Editing a minibinder against a bS18 acetyltransferase

The starting design is a 94-residue minibinder that lays strands and loops against the [ribosomal protein bS18]-alanine N-acetyltransferase from Neisseriales. All structures and outcomes here are a prediction model's reading of the interface, with nothing measured at the bench.

Target sequence: MIAFRAGKPGDVEEMAALEARATAHPWRIGQYRDSLLAGHLCLVMTQDDTVCGQAFAMLVLNEAEILNIAIDPTHQGQGWGRQLLDELLTQLRQFGAHRVFLEVRESNRAARSLYQHRGFVETGLRKHYYPTATGREHAILMEIQL

Starting binder sequence: NVTPVTVVIAFPKEDGEPQPSAGPQVRDISFELDGDILVAIVARTPTDLKKATFARLAFADKNNNQVGRLRRADVLEVIEKDDYYIVKFKIEPQ

Modelled complex:
């Protein structure tokens, strides 16, 4: 059964391990702790009480930035990314966000497709923003109005 | 008049990658704005603001209504004092 709850400091190691399996560019473990201490929204998705996805967002007045989102790669194609994103946006709207934005690596086609299908639109680009093994790649800026 | 309610979110830059990281969320800070340069007094926090590379800035009126969009600002300089930081920001154009 898929369920959602607020993340807590005890979840940090499990979240970090999940993201390390899900992307070549995971947060360092200290970033999870810093984000929780800053009071950012941390949403945990569970399947049978096991963490299978997580998201972090920063809410400032009427806007929010999605800082990090990850889904357990062993369950891709089951709509979990959409479920996590939908719940995150629902909670952000309930907290007063009218606009949600994010920045994503140009090469991250899965995340970009997820955001586009949910209704995010591309609003800009930061040239050569993210490091890669051989150089740098662009960041794509995206947003949705709630 | 607009009385900014500034939220300073410092993002430590490690290994040259700009990653969002938790910084202090500070409200009602003292600041001086001249064009796109903002100089702010930020209370001392456990987070080491000398590592910050950028922040998100919000402006609000006296009733705490958001004015304009949330702004990205690059950190140009951080001066650490005993009880506070002086932080100079360059606000990105809208």
């Amino acid at each position: 059964m898929i369920a959602f709850r607020a993340g807590k400091p005890g979840d940090v190691e499990e979240m970090a391990a999940l993201e390390a399996r899900a992307t070549a560019h995971p947060w360092r473990i200290g970033q999870y702790r810093d984000s929780l201490l800053a009071g950012h929204l941390c949403l945990v998705m569970t399947q049978d009480d096991t963490v299978c996805g997580q998201a972090f967002a920063m809410l400032v007045l009427n806007e929010a930035e999605i800082l990090n989102i990850a889904i357990d790669p062993t369950h891709q194609g089951q709509g979990w990314g959409r479920q996590l994103l939908d719940e995150l946006l629902t909670q952000l709207r309930q907290f007063g966000a009218h606009r949600v934005f994010l920045e994503v690596r140009e090469s991250n086609r899965a995340a970009r497709s997820l955001y586009q299908h949910r209704g995010f639109v591309e609003t800009g680009l930061r040239k050569h923003y993210y490091p890669t093994a051989t150089g740098r790649e662009h960041a794509i800026l995206m947003e949705i109005q709630l | 008049n607009v009385t900014p309610v500034t939220v300073v979110i410092a993002f430590p830059k490690e290994d040259g990658e700009p990653q969002p990281s938790a910084g202090p969320q500070v409200r009602d800070i003292s600041f001086e704005l001249d064009g796109d340069i903002l100089v702010a007094i930020v209370a001392r926090t456990p987070t080491d603001l000398k590592k910050a590379t950028f922040a998100r800035l919000a402006f609000a009126d006296k009733n705490n209504n958001q004015v304009g969009r949330l702004r990205r600002a690059d950190v140009l300089e951080v001066i650490e004092k005993d009880d506070y930081y002086i932080v100079k920001f360059k606000i990105e154009p809208q």

The binder's first two strands reach the target's R28, Q31, D34, S35 and Y129. Binder R56, on the fifth strand, lies against target M58 and F101 and pairs with E65 and E103, while the loop carrying binder Q66, R69 and L70 covers the target's V60, L61 and E63. Every edit is made in the binder, and each trial is compared with the incumbent, the best design so far.

Trial 1. Problem: What does E17→T do in the loop between the first two strands? Solution: It is predicted to be neutral. Threonine gives up a salt bridge to target R105, keeps touching P131 and adds Y130. New hydrogen bonds from binder Q19 and Q25 may offset the lost charge pair. The starting design remains the incumbent.

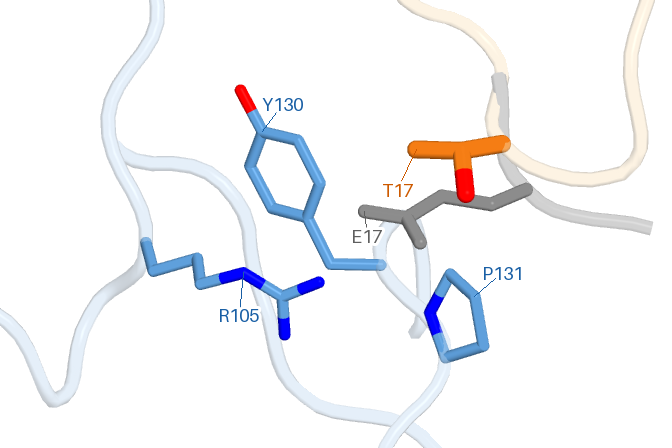
E17→T beside target R105, Y130 and P131, with the old side chain gray, the new one orange and target residues blue. Throughout, dashed lines are the polar contacts of just the one model drawn; some don't hold up in repeat predictions, and the text doesn't count them.

Trial 2. Problem: How does the longer, nonpolar side chain of E17→M fare? Solution: Predicted binding is essentially unchanged, and the edit is not kept. Methionine retains the contact with target P131 but cannot pair with R105. Two uncharged replacements now suggest that this salt bridge is worth little in the starting pose.

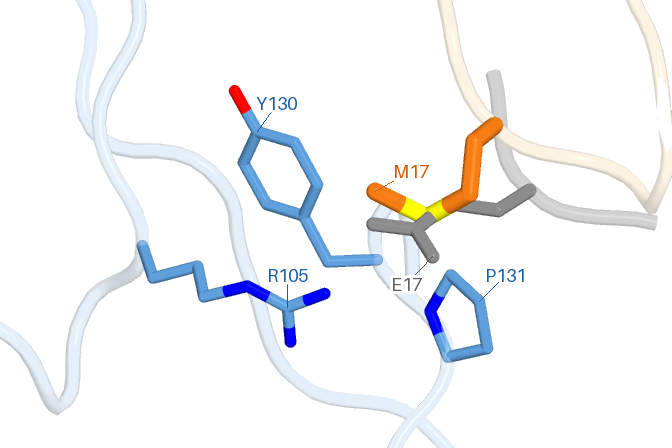
E17→M with target R105, Y130 and P131.

Trial 3. Problem: What follows from P12→M in the first strand? Solution: A large predicted gain makes this the new incumbent. Proline had no lasting contact, whereas methionine rests against target M58. Binder A10 also reaches M58 and V8 meets V60 and L61, although P18 leaves target Y129. A flexible nonpolar side chain, with the backbone NH that proline lacks, probably helps the strand settle onto this hydrophobic patch.

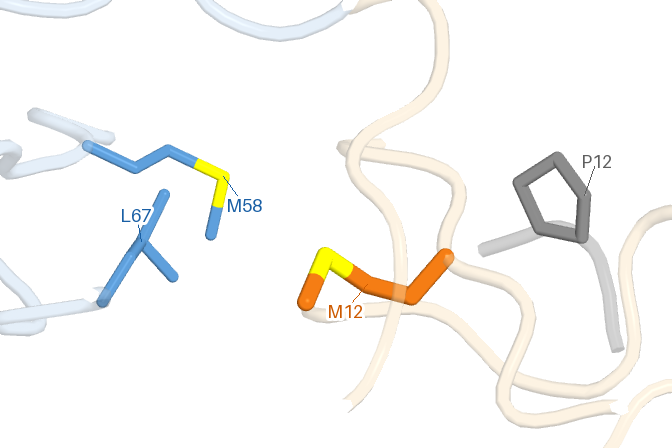
P12→M near target M58 and L67, with the old binder laid onto the new pose.

Trial 4. Problem: With M12 in place, what is the effect of E17→Q? Solution: It is predicted to be deleterious and is dropped. In the incumbent's pose, E17 forms a salt bridge with target R28. Glutamine still touches R28 and adds Q31, but carries no charge. The acid seems to matter more here than when it faced R105.

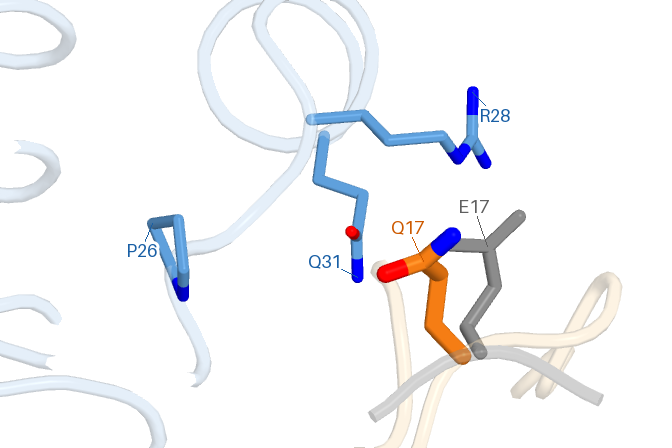
E17→Q with target P26, R28 and Q31.

Trial 5. Problem: What happens when L70→F puts an aromatic ring in the loop after the fifth strand? Solution: Predicted binding is sharply reduced, so leucine stays. Phenylalanine keeps leucine's contacts with target V60, E63 and F101 and extends to M58. However, binder M12 loses M58, and Q25 loses its hydrogen bond to the target's L59 backbone. The ring may crowd out more useful neighbors.

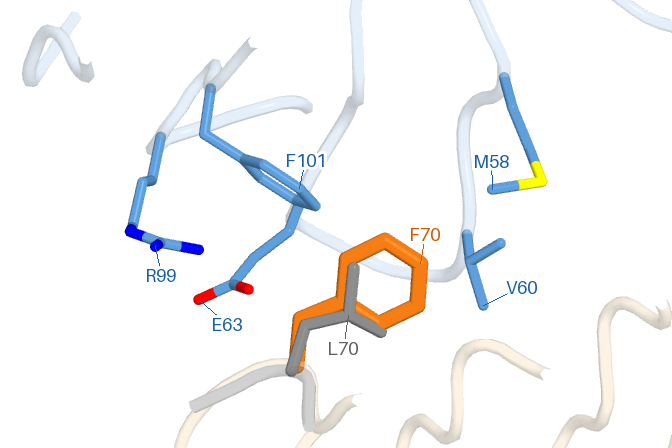
L70→F among target M58, V60, E63, R99 and F101.

Trial 6. Problem: How do P18→K, in the second strand, and the loop edit N64→Q fare together? Solution: The pair is superior by the score and both edits join the incumbent. Proline only grazed the target, while lysine lies along Y129, Y130 and P131, despite the nearby positive charge of R136. Position 64 just brushes target L61 either way. Lysine's long aliphatic stem plausibly suits those rings, but neither edit is tested alone.

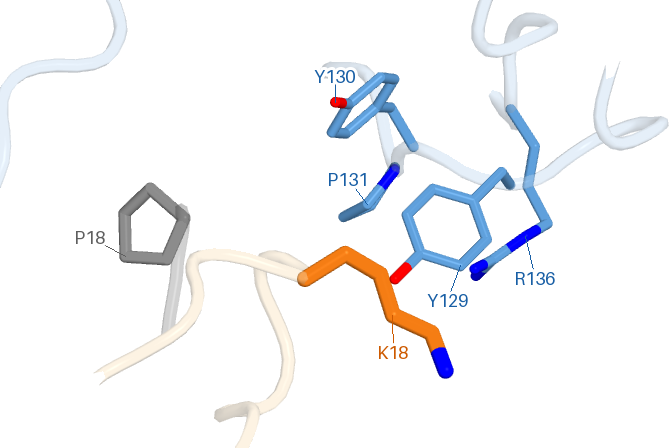
P18→K with target Y129, Y130, P131 and R136, the old binder overlaid on the new pose.

Trial 7. Problem: What comes of E14→L in the first strand? Solution: The result is a predicted loss, and the incumbent stands. Glutamate hydrogen-bonds to target Y129, which leucine cannot do with its side chain and hardly reaches. A new hydrogen bond from binder S21 to target D34 apparently does not compensate.

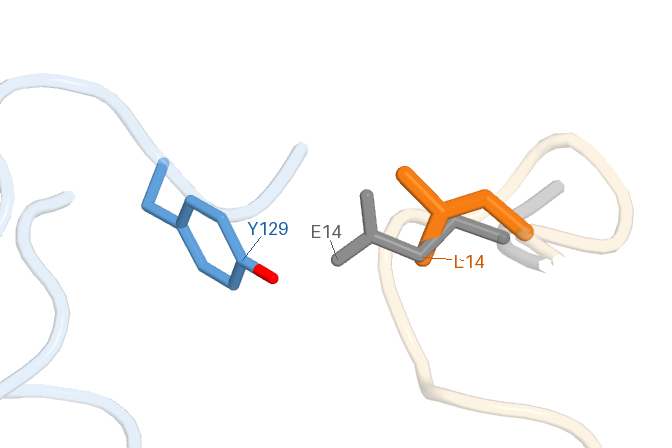
E14→L beside target Y129.

Trial 8. Problem: What if Q19→P in the second strand accompanies L70→V? Solution: Predicted binding is reduced, and neither is kept. Proline stays against target W27 and gains a backbone hydrogen bond to Q31, but loses glutamine's bond to the H25 backbone. Valine retains all of leucine's partners, though perhaps less snugly. Either edit could be responsible.

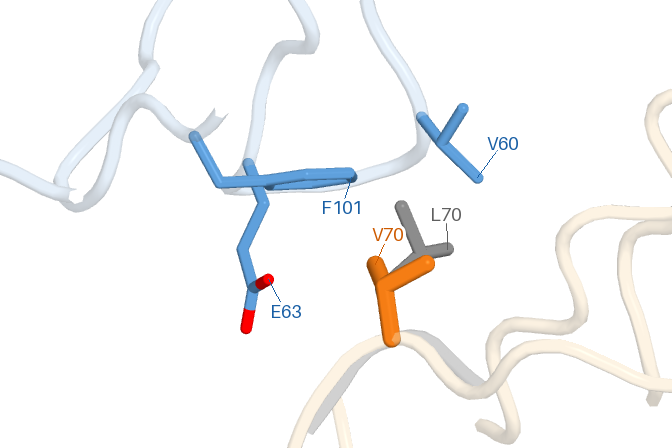
L70→V with target V60, E63 and F101.

Trial 9. Problem: How does the loop respond to R69→Y? Solution: The edit is predicted to be strongly deleterious and is discarded. Arginine pairs with target E143, though it sits near R99. Tyrosine lies instead against V60, E63 and F101, the surface binder L70 uses. Binder R71 gains contacts, but A10 loses target M58 and K18 loses Y129 and Y130. The salt bridge may help hold the wider pose.

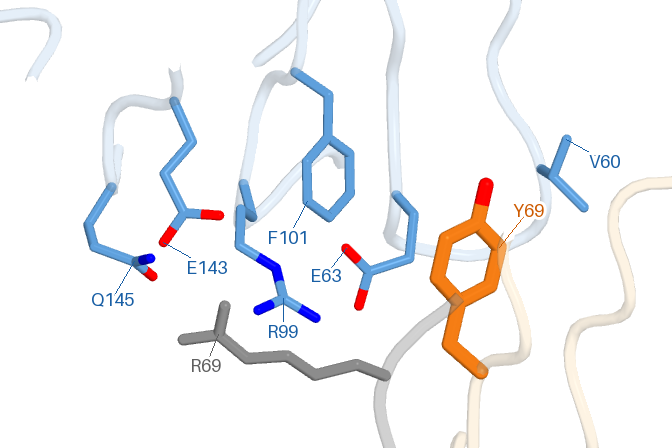
R69→Y with target V60, E63, R99, F101, E143 and Q145.

Trial 10. Problem: What do A10→P and D15→S do to the first strand? Solution: Together they bring a large predicted loss, and both are dropped. Alanine's contact with target M58 and aspartate's salt bridge to R28 vanish, as do hydrogen bonds from binder P20 and Q25. Proline may distort the strand and serine lacks the charge, but their effects cannot be separated.

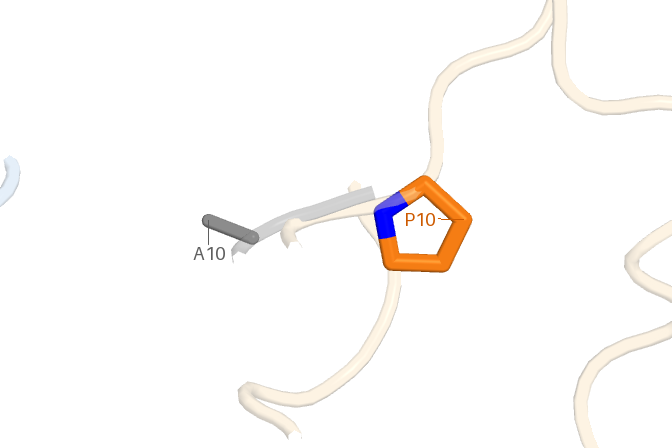
A10→P, with the old binder laid onto the new pose and no target residue near enough to draw.

Trial 11. Problem: What does reversing a charge with E14→K do? Solution: This variant is inferior by the score and is set aside. Lysine loses the hydrogen bond to target Y129 and finds no stable partner, while binder K18 leaves Y129, Y130 and P131. Taken with the leucine result, this suggests position 14 needs an acceptor for the tyrosine hydroxyl.

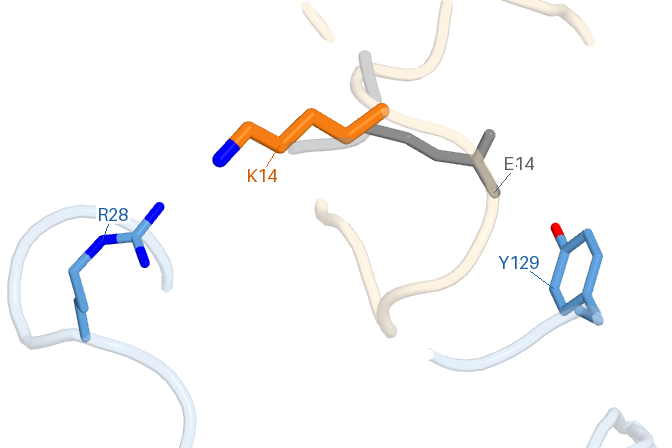
E14→K with target R28 and Y129.

Trial 12. Problem: What is the outcome of A22→V in the second strand? Solution: It is predicted to be deleterious, so alanine remains. Alanine nestles against the target helix at D34 and S35, a contact valine fails to hold. Binder E14 and E17 gain contacts, but K18 loses its ring partners. The branched side chain may be too bulky for so close an approach.

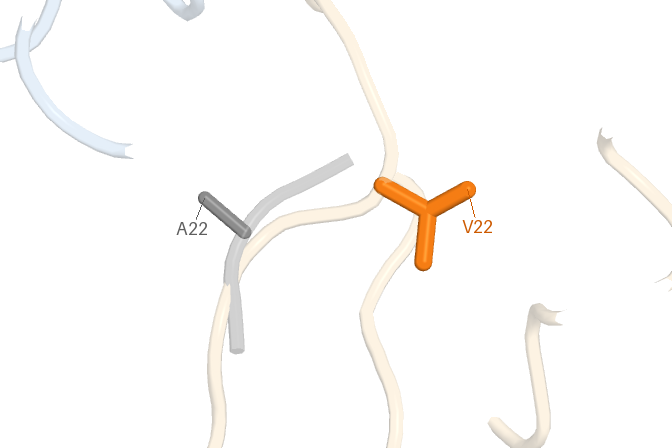
A22→V, with the old binder laid onto the new pose and no target residue within drawing range.

Trial 13. Problem: How does shortening a side chain with Q19→A play out? Solution: Predicted binding is reduced, and the incumbent holds. Alanine loses the hydrogen bond to the target's H25 backbone and only skims W27. Binder K18 and P20 also lose contacts, so glutamine probably steadies this stretch, which fits the earlier trial containing Q19→P.

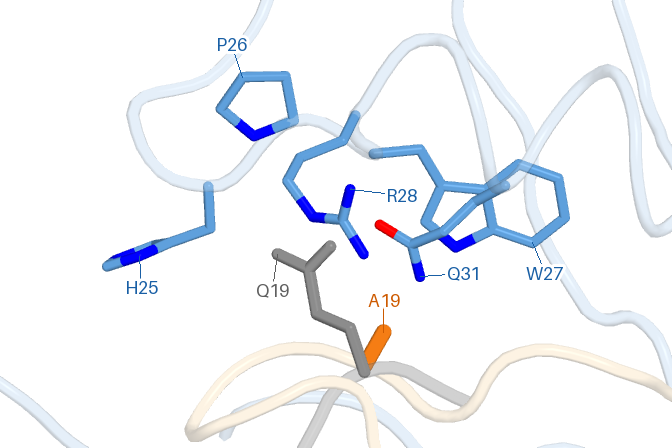
Q19→A with target H25, P26, W27, R28 and Q31.

Trial 14. Problem: What happens with two histidines, A22→H and the loop edit Q66→H? Solution: The pair is far inferior by the score and is not kept. Binder H22 hydrogen-bonds to target S35 and H40 and touches L67, but leaves D34. Binder H66 stays by target L61 and N62 but loses glutamine's hydrogen bond to E63. These contacts do not explain so large a drop, and neither edit can be singled out.

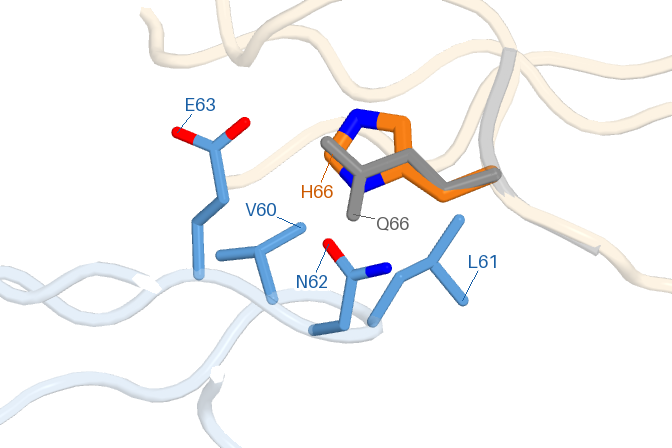
Q66→H with target V60, L61, N62 and E63.

Trial 15. Problem: What does R56→K, which keeps the charge, do in the fifth strand? Solution: It causes a large predicted loss, so arginine stays. Lysine retains target M58 and E65 but loses F101 and the salt bridge to E103, and binder M12 comes off M58. Arginine's broad, flat guanidinium group can probably span both acids and lie against the ring as lysine's amine cannot.

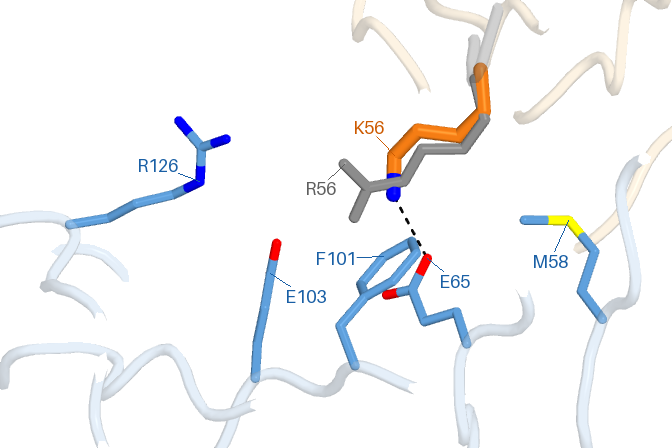
R56→K among target M58, E65, F101, E103 and R126.

Trial 16. Problem: How do the loop edits K50→S and E92→Y fare together? Solution: They are predicted to be deleterious and are dropped. Position 50 makes no persistent contact either way. Tyrosine forfeits glutamate's salt bridge to target R126, and binder R72 and Q19 lose contacts with Y129 and W27, respectively. The missing charge pair is the likelier cause, though it is not isolated.

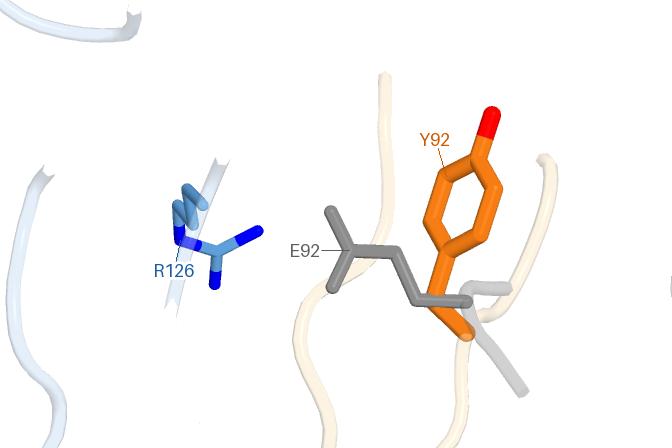
E92→Y beside target R126.

Trial 17. Problem: What is the effect of the loop edit R27→Q? Solution: It is predicted to be neutral, leaving the incumbent in place. Arginine merely brushes target L61 and glutamine makes no regular contact, so the position appears peripheral.

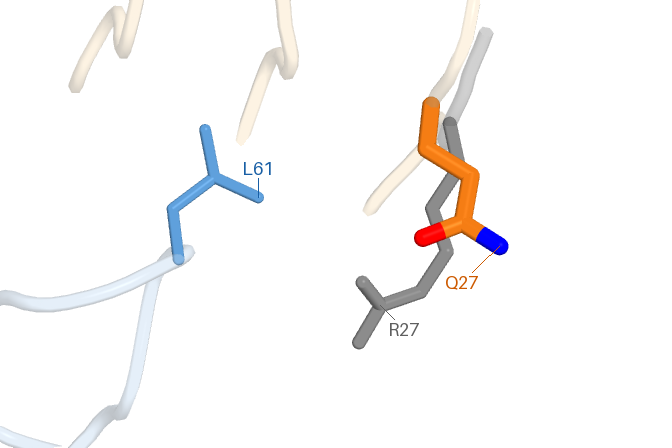
R27→Q near target L61.

Trial 18. Problem: What does Q25→M do in the second strand? Solution: Predicted binding is about unchanged, and glutamine stays. A hydrogen bond to the target's L59 backbone gives way to nonpolar contact with M58, while binder K18 loses target P131. The exchange seems roughly even.

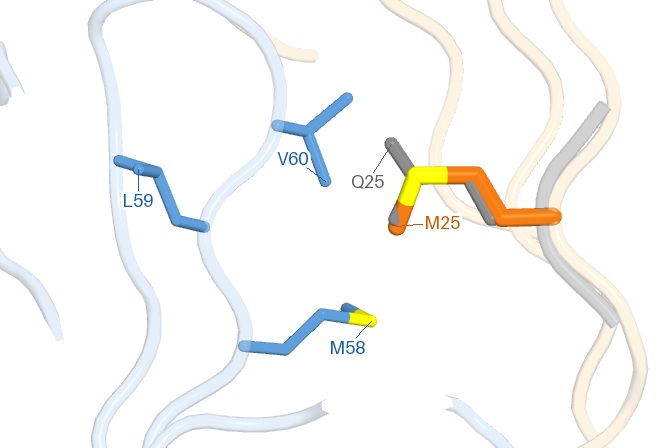
Q25→M with target M58, L59 and V60.

The best design overall is the incumbent from trial 6, carrying P12→M, P18→K and N64→Q. It is far superior to the start by the score, and its interface is predicted with confidence.

Final binder sequence: NVTPVTVVIAFMKEDGEKQPSAGPQVRDISFELDGDILVAIVARTPTDLKKATFARLAFADKNQNQVGRLRRADVLEVIEKDDYYIVKFKIEPQ

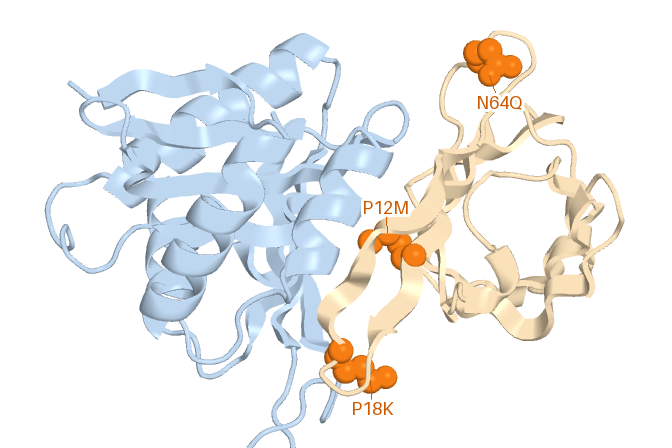
The final complex, with the target pale blue, the binder pale orange and side chains that differ from the start as orange spheres.

The predictions favor a binder that covers the target's hydrophobic M58, V60, L61 and F101 with modest nonpolar side chains: methionine at binder position 12, supported by V8, A10 and L70. They favor arginine at 56 for target E65 and E103, and at 69 for E143. Acids suit position 14, facing target Y129, and 17 when it faces R28. Glutamine suits 19, beside target H25 and W27, and alanine suits 22, against the helix. With evidence only from paired edits, they also favor K18 along the target's Y129 to P131 loop, and keeping D15, Q66 and E92 for target R28, E63 and R126.

The modelled results argue against aromatic rings at binder positions 69 and 70, extra bulk at 22, lysine in place of R56 and, less certainly, proline in the first strand. Positions 25 and 27 tolerate the changes tried. Above all, the predictions favor preserving the whole pose, since an edit that adds contacts of its own can cost the design others elsewhere.